# A helical minibinder against a Bacillota acylphosphatase

A helical tryptophan, flanked by acidic residues, was the landmark of the binding site on this acylphosphatase from Bacillota. The starting design was a 93-residue minibinder with three helices. Every structure and binding outcome described here was computed, not measured.

Target sequence: MDFWERLFARAGRRKPEPSAEAKCAEEWDAELASELSETEREQLKKAGCIRKHIYFSGRVQAVGFRYSALCLAKELQLTGWVKNLTDGRVEAELQGQAKLVDSFVERISQRGRIVVEFVEEEDRELCYEEGFEVR

Starting binder sequence: SPTTAEKYREYLRRGKAIYERVRASGGKGLEEIIAEIEELLAEVEELLAEARRKAVEYGASNPMANIIAERVARLYRRLKALLAEVEEMLAAQ

Computed backbone of the complex, before any changes:
Amino acid sequence: MDFWERLFARAGRRKPEPSAEAKCAEEWDAELASELSETEREQLKKAGCIRKHIYFSGRVQAVGFRYSALCLAKELQLTGWVKNLTDGRVEAELQGQAKLVDSFVERISQRGRIVVEFVEEEDRELCYEEGFEVR
Amino acid sequence: SPTTAEKYREYLRRGKAIYERVRASGGKGLEEIIAEIEELLAEVEELLAEARRKAVEYGASNPMANIIAERVARLYRRLKALLAEVEEMLAAQ
Repeated sequence: MDFWERLFARAGRRKPEPSAEAKCAEEWDAELASELSETEREQLKKAGCIRKHIYFSGRVQAVGFRYSALCLAKELQLTGWVKNLTDGRVEAELQGQAKLVDSFVERISQRGRIVVEFVEEEDRELCYEEGFEVR
Repeated sequence: SPTTAEKYREYLRRGKAIYERVRASGGKGLEEIIAEIEELLAEVEELLAEARRKAVEYGASNPMANIIAERVARLYRRLKALLAEVEEMLAAQ
């Protein structure tokens, strides 16, 4: 009986199959990959969670947009990020409850000197993510 | 200060390293390994309490808080199981 067989047998557990030991090691690595499992992704979808990739055009740079976005995302419990593009647009990704993502898009133009003239949105896959980042 | 998810990832790395040492140990150094697992468990237990508070407070509006709490709970259970196994190995010597 090798070391692993002795380990599991003495813990009162059934001797693992060789492939089960490989799966245990894979489970550690899968968790470290910082990816959602299929089960976790479905759980988020069932809870009404979505992710959007968004471009904001208009008077959106040098008007406190990214700071306003950070504050508003925290208020709405959204995760994601925001950054300025060299072409003058603001790019963001937002993840959270669908109603709250929509609320963000509506309300960001009501803050400070921001004037949003055009919004482009695309769906994205859900991500394992905590917090909101200014890039 | 690190987020809950960042702490989880660090503790997961430490847990994996301990798991690999147990596999490679040949039954040696088990008391030191037990002490390391116990130290990590205490840290993970605190993190689990933090993650569960966030899940209660924000889980409806931020479903990711529930995912993070579940991951931390799974790490806690995995480490408890590893500790029990290493304690059994030591007792068999």

The binder's first and third helices met the target's tryptophan, Trp28, and also reached its Tyr128–Glu130 loop. The second helix touched target Gln77, Gln97 and Glu130. Each trial made one or two swaps in the binder and was compared with the working design, the best one up to that point.

## Contacts at target Gln77 and Leu32

Trial 1 made the swap Tyr58Glu in the second helix, and predicted affinity stayed about the same. Glutamate lay against target Gln77 as tyrosine had, suggesting that this contact did not need an aromatic ring. A hydrogen bond from binder Glu70 to target Gln43 disappeared without evident cost. The swap was not kept.

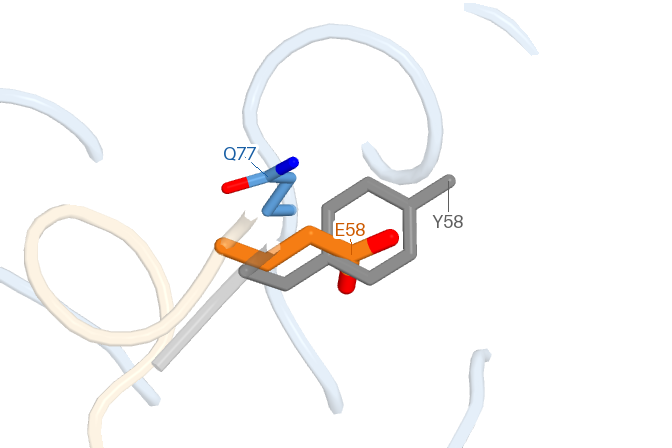
Tyr58Glu beside target Gln77, with the old side chain in gray, the new one in orange and target residues in blue. Only one of the repeated predictions is pictured each time, with dashes for its possible hydrogen bonds; a bond that most other predictions lack is treated as absent in the text.

Trial 2 paired Arg13Gln, in the first helix, with Ala92Pro, at the end of the third, and had little effect on predicted binding. Glutamine took over arginine's contact with target Leu32, which needed no charge. Proline can disrupt a helix, but position 92 was next to the chain terminus and had no stable target contact in either form. Neither swap was retained.

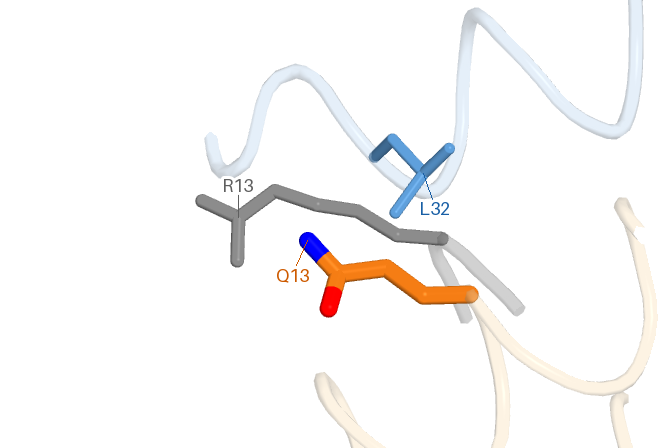
Arg13Gln next to target Leu32.

## The target's Trp28 patch and acidic flank

Trial 3 combined Ala5Ile and Tyr19Phe, both in the first helix, and predicted affinity rose. Alanine had touched only target Glu130. Isoleucine kept the backbone hydrogen bond to that residue and extended the packing to target Tyr128 and Glu129. At position 19, tyrosine had rested on target Trp28, whereas phenylalanine also reached Trp4, Leu7, Cys24 and Ala25.

A larger aliphatic group could plausibly cover more of the loop, and a ring without a hydroxyl could settle more easily into a nonpolar patch. The trial did not separate these effects. Both swaps entered the working design.

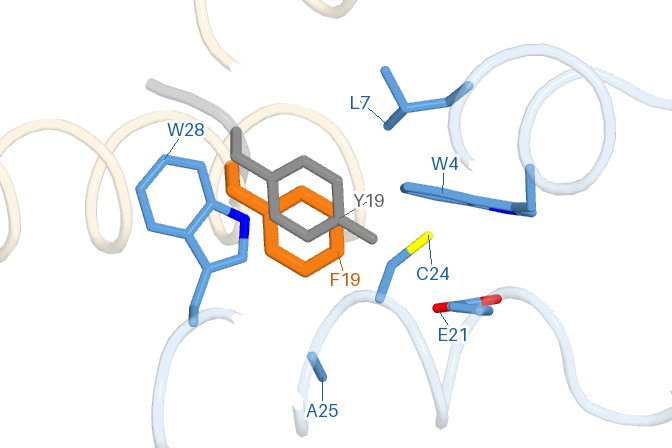
Tyr19Phe among target Trp4, Leu7, Glu21, Cys24, Ala25 and Trp28.

Trial 4 introduced Arg71Lys in the third helix and left predicted affinity essentially level. Like arginine, lysine formed a salt bridge with target Glu40, donated a hydrogen bond to the backbone of Glu35 and lay against Tyr128. Either long, positively charged side chain apparently suited this acidic spot. Arginine stayed in the working design.

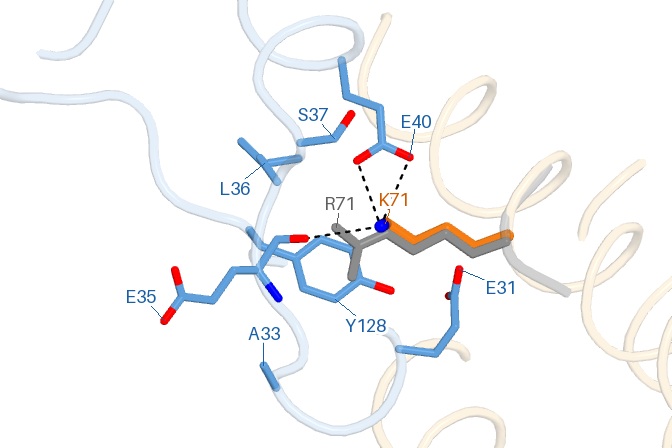
Arg71Lys with nearby target residues, including Glu35, Glu40 and Tyr128.

In trial 5, Phe19Leu and the third-helix swap Glu85Ile were together predicted to leave binding much as it was. Of phenylalanine's partners on the target, leucine retained only Ala25. Binder Glu85 had touched target Phe3, Arg6 and Leu7 and formed salt bridges with Arg6 and Arg10; isoleucine instead met Trp4. Binder Arg78 gained a salt bridge to target Glu31. Unless the changes offset each other, neither the broad reach of Phe19 nor the Glu85 salt bridges were essential. The pair was set aside.

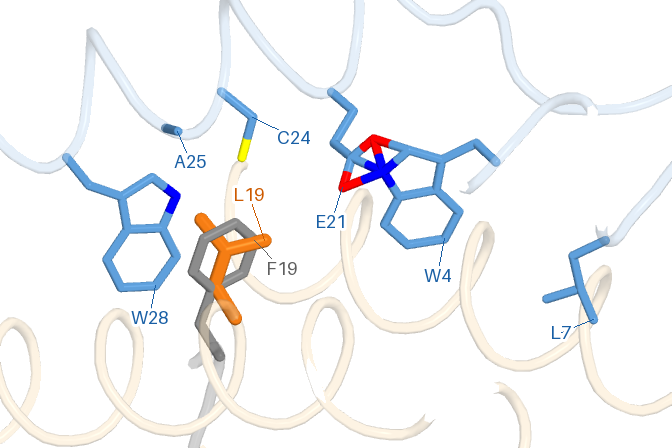
Phe19Leu near target Trp4, Leu7, Cys24, Ala25 and Trp28.

## Around target Tyr128, Trp28 and Gln77

Trial 6 brought together Arg9Tyr in the first helix and Met64Phe in the third, and the variant was predicted to bind more weakly. Arginine had donated a hydrogen bond to the backbone of target Leu32, which tyrosine gave up while packing against Ser34 and Tyr128. Methionine had touched target Leu36 and Tyr128, and phenylalanine added Leu44, Cys49, Gln95 and Cys127. Elsewhere, binder Arg78 lost its salt bridge to target Glu27, while Arg71 gained one to Glu31.

Wider contact thus did not ensure a better prediction. The lost backbone bond or the fit of a rigid ring in place of flexible methionine may have been responsible, but neither swap was tested alone. Both were dropped.

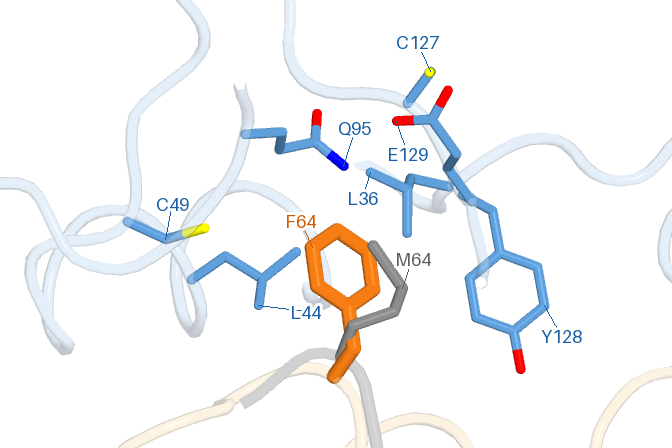
Met64Phe among target Leu36, Leu44, Cys49, Gln95, Cys127 and Tyr128.

Trial 7 placed Leu79Ile and Leu82Val in the third helix, with no clear change in predicted affinity. Isoleucine made fuller contact with target Trp28, which Leu79 had only grazed. The shorter valine drew back from target Leu7, and binder Phe19 and Arg23 lost their packing against target Ala25 and Glu21, respectively. These small shifts may have balanced out. Both leucines remained.

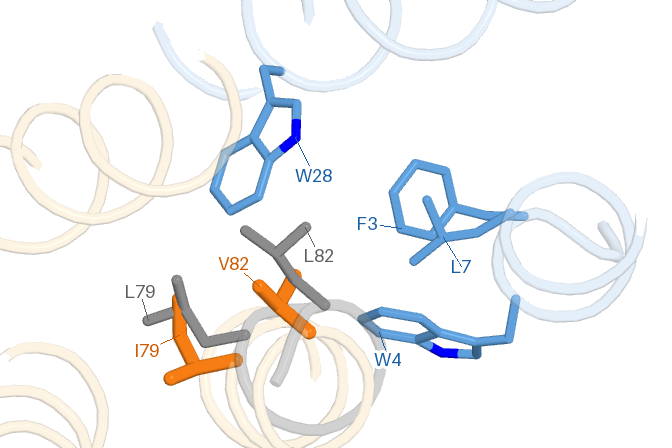
Leu79Ile and Leu82Val near target Phe3, Trp4, Leu7 and Trp28.

Predicted binding also held steady with Ser61Ile, the second-helix swap of trial 8. Isoleucine touched target Gln77 just as serine had, so the added nonpolar bulk found no new partner. Binder Arg74 lost its salt bridge to target Glu40. The swap was not adopted.

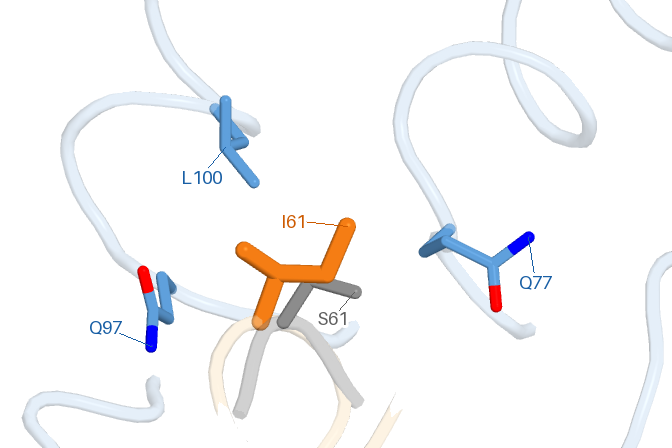
Ser61Ile near target Gln77, Gln97 and Leu100.

## The faces around target Glu40 and Leu32

Trial 9 combined Ile67Val with Arg71Lys in the third helix, and predicted affinity hardly moved. Valine preserved isoleucine's packing against target Glu40 and Leu44 but no longer reached Gln43. Lysine again reproduced the contacts of arginine. Binder Arg9 gained a salt bridge to target Glu35, while Arg78 lost its own to Glu27. This face seemed to tolerate modest trimming that preserved the side-chain chemistry. Neither swap was carried forward.

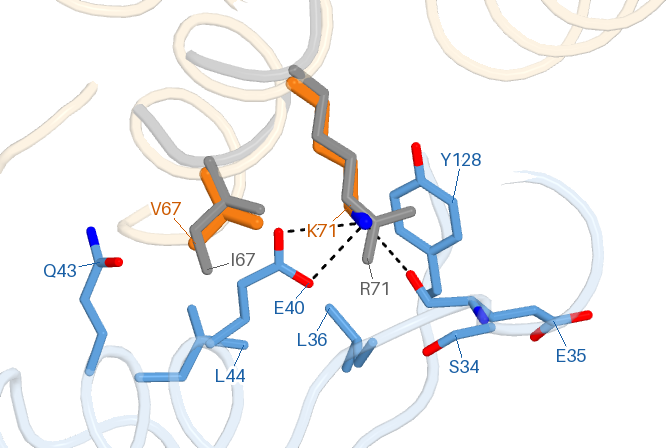
Ile67Val and Arg71Lys beside target Glu35, Glu40, Gln43, Leu44 and Tyr128.

The swaps of trial 10, Arg13Met and Glu20Asp in the first helix, were predicted neither to strengthen nor to weaken binding appreciably. Methionine rested against target Leu32, which Arg13 only brushed in the working design. Although that pairing was chemically sensible, the contact was probably too peripheral to matter. Position 20 had no lasting contact with the target as either acid. The working design was unchanged.

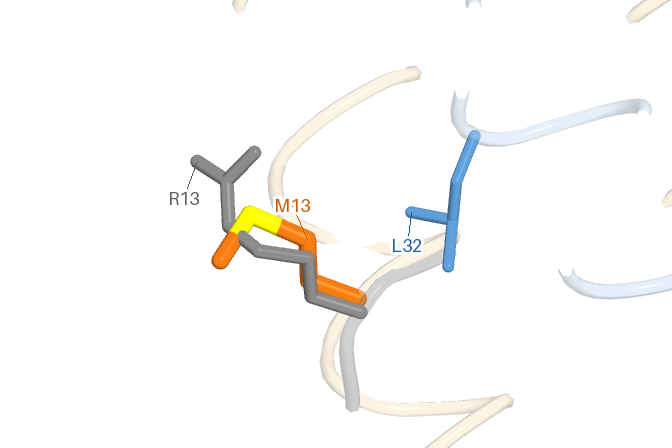
Arg13Met beside target Leu32.

Trial 11 joined Phe19Asn with Arg71Ile, and predicted affinity fell sharply. The small, polar asparagine touched only target Trp28, giving up the rest of phenylalanine's nonpolar patch. Isoleucine still met target Tyr128 but could supply neither the salt bridge to Glu40 nor the hydrogen bond to the Glu35 backbone. Binder Arg23 also lost its salt bridge to target Glu21.

Leucine at 19 and lysine at 71 had been tolerated, and each preserved the character of its position. The fall may therefore have come from placing an amide in a hydrophobic patch, from removing a positive charge among acids, or from both. The swaps were discarded.

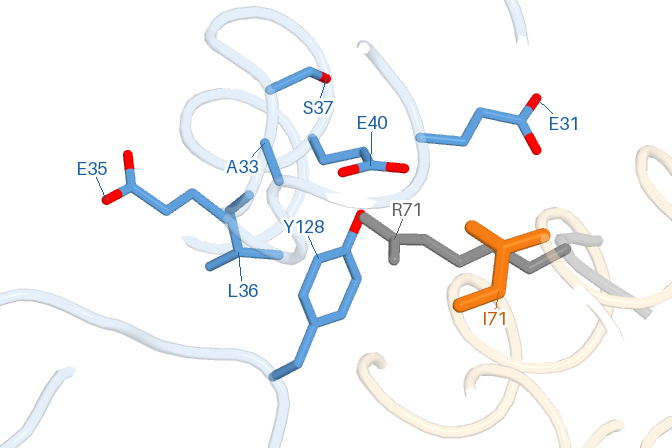
Arg71Ile with surrounding target residues, including Glu31, Glu35, Glu40 and Tyr128.

With Arg13His and Arg78Lys, the trial 12 variant was predicted to bind about as tightly as the working design. Histidine packed against target Leu32, as glutamine and methionine had. In the third helix, Lys78 kept arginine's salt bridge to target Glu27 and its contact with Trp28, consistent with both residues offering a long carbon chain and a charged tip. Neither swap was taken up.

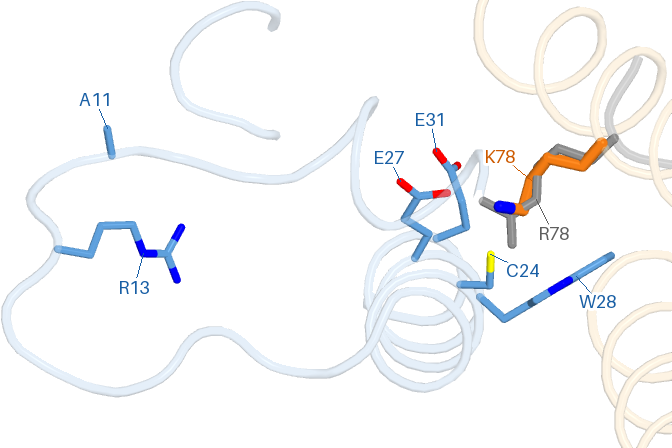
Arg78Lys near target Cys24, Glu27, Trp28 and Glu31.

## The target's N-terminal helix, Glu31 and Gln77

Trial 13 reversed a charge with Glu85Arg, and predicted affinity remained about where it was. The salt bridges to target Arg6 and Arg10 disappeared, and the new arginine lay against Trp4 and Phe8. As in trial 5, the residue found different neighbors on the target's N-terminal helix, suggesting a loosely defined contact with little dependence on charge. Glutamate was retained.

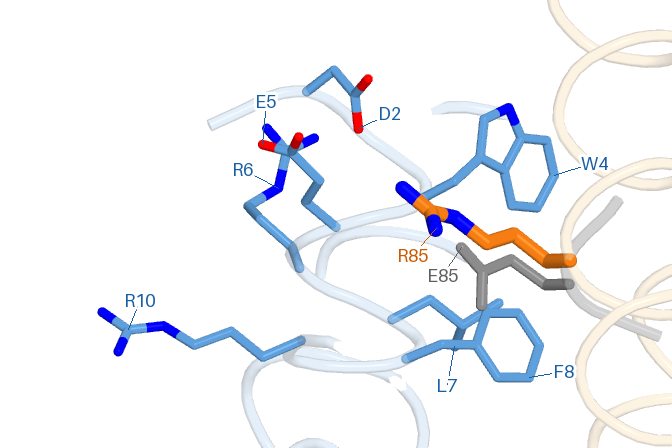
Glu85Arg near target Trp4, Arg6, Leu7, Phe8 and Arg10.

Trial 14 made the single swap Tyr8Glu in the first helix, which was predicted to strengthen binding. Tyrosine had formed a hydrogen bond with target Glu31. Glutamate instead packed against target Tyr128 and formed a hydrogen bond with it. Binder Ile68 also gained contact with Tyr128, while Ser61 lost its packing against target Gln77.

The new carboxylate sat close to target Glu31, an arrangement that would normally be repulsive. Better engagement of Tyr128 presumably outweighed that cost. Tyr8Glu joined the working design.

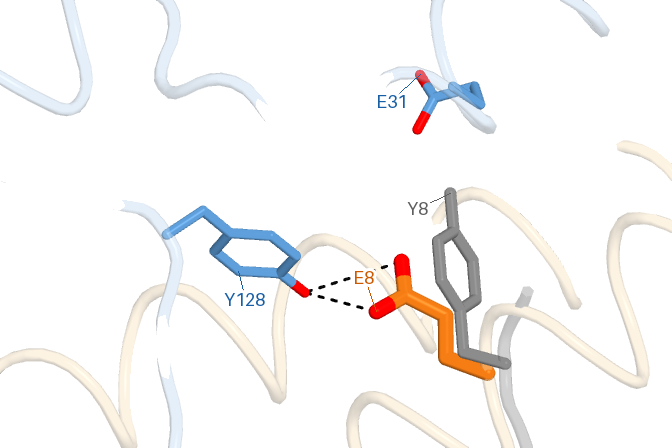
Tyr8Glu with target Glu31 and Tyr128.

In trial 15, Tyr58Arg produced no appreciable shift in predicted binding. Arginine lay against target Gln77, as tyrosine and glutamate had. With aromatic, acidic and basic residues all faring alike, this contact appeared indifferent to side-chain chemistry. Tyrosine stayed.

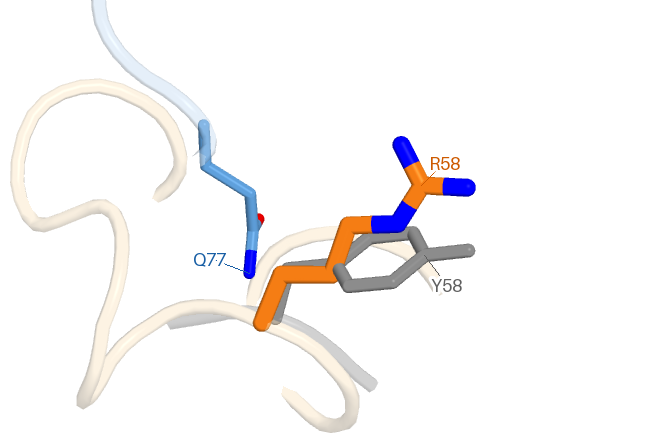
Tyr58Arg beside target Gln77.

Trial 16 shortened side chains in the first and third helices with Arg23Ala and Glu88Ala, and predicted affinity was largely unaffected. Binder Arg23 had packed against target Trp4 and Glu21 and formed a salt bridge with the latter, while Glu88 had only skimmed target Arg10. Neither alanine made a stable target contact, so these interactions probably contributed little. The swaps were not kept.

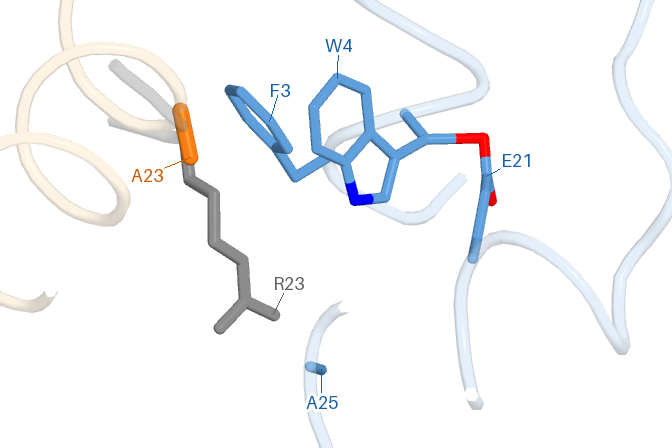
Arg23Ala near target Phe3, Trp4, Glu21 and Ala25.

## The interface as a whole

The best design overall came from trial 14 and carried Ala5Ile, Tyr8Glu and Tyr19Phe. It was predicted to bind much more tightly than the starting design, and its interface was modelled with confidence.

Final binder sequence: SPTTIEKEREYLRRGKAIFERVRASGGKGLEEIIAEIEELLAEVEELLAEARRKAVEYGASNPMANIIAERVARLYRRLKALLAEVEEMLAAQ

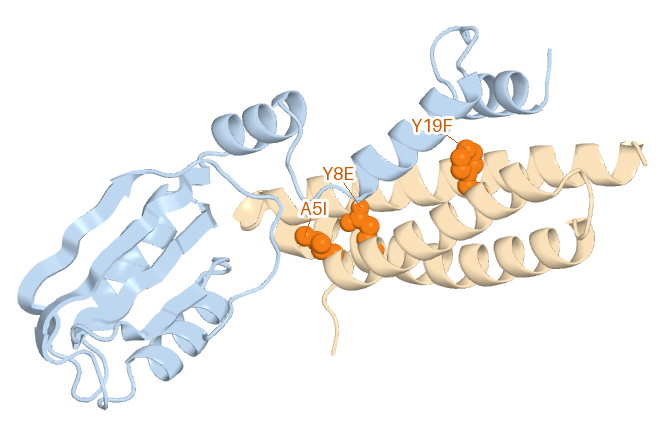
The final complex, with the target in pale blue, the binder in pale orange and the side chains that differ from the start as orange spheres.

The predictions favored nonpolar cover around target Trp28 together with close engagement of the Tyr128–Glu130 loop. Binder Phe19 covered the tryptophan patch, supported by Leu12, Leu75, Leu79 and the carbon chains of Lys16 and Arg78; leucine was also tolerated at 19. At the loop, the preferred design used isoleucine at 5, backbone hydrogen bonds to target Glu130, and a glutamate at 8 bonded to target Tyr128. Only the glutamate's benefit was shown in isolation. Binder Met64, Ile67 and Ile68 completed the packing against that tyrosine.

Along the target's acidic flank, the predictions supported arginine or lysine at binder position 71, facing target Glu40 and the Glu35 backbone, and accepted either at 78. Binder positions 13, 23, 58, 61, 85 and 88 were permissive in the variants tried. The combinations to avoid were a small polar residue at 19 with an uncharged one at 71, and aromatic rings in place of both Arg9 and Met64.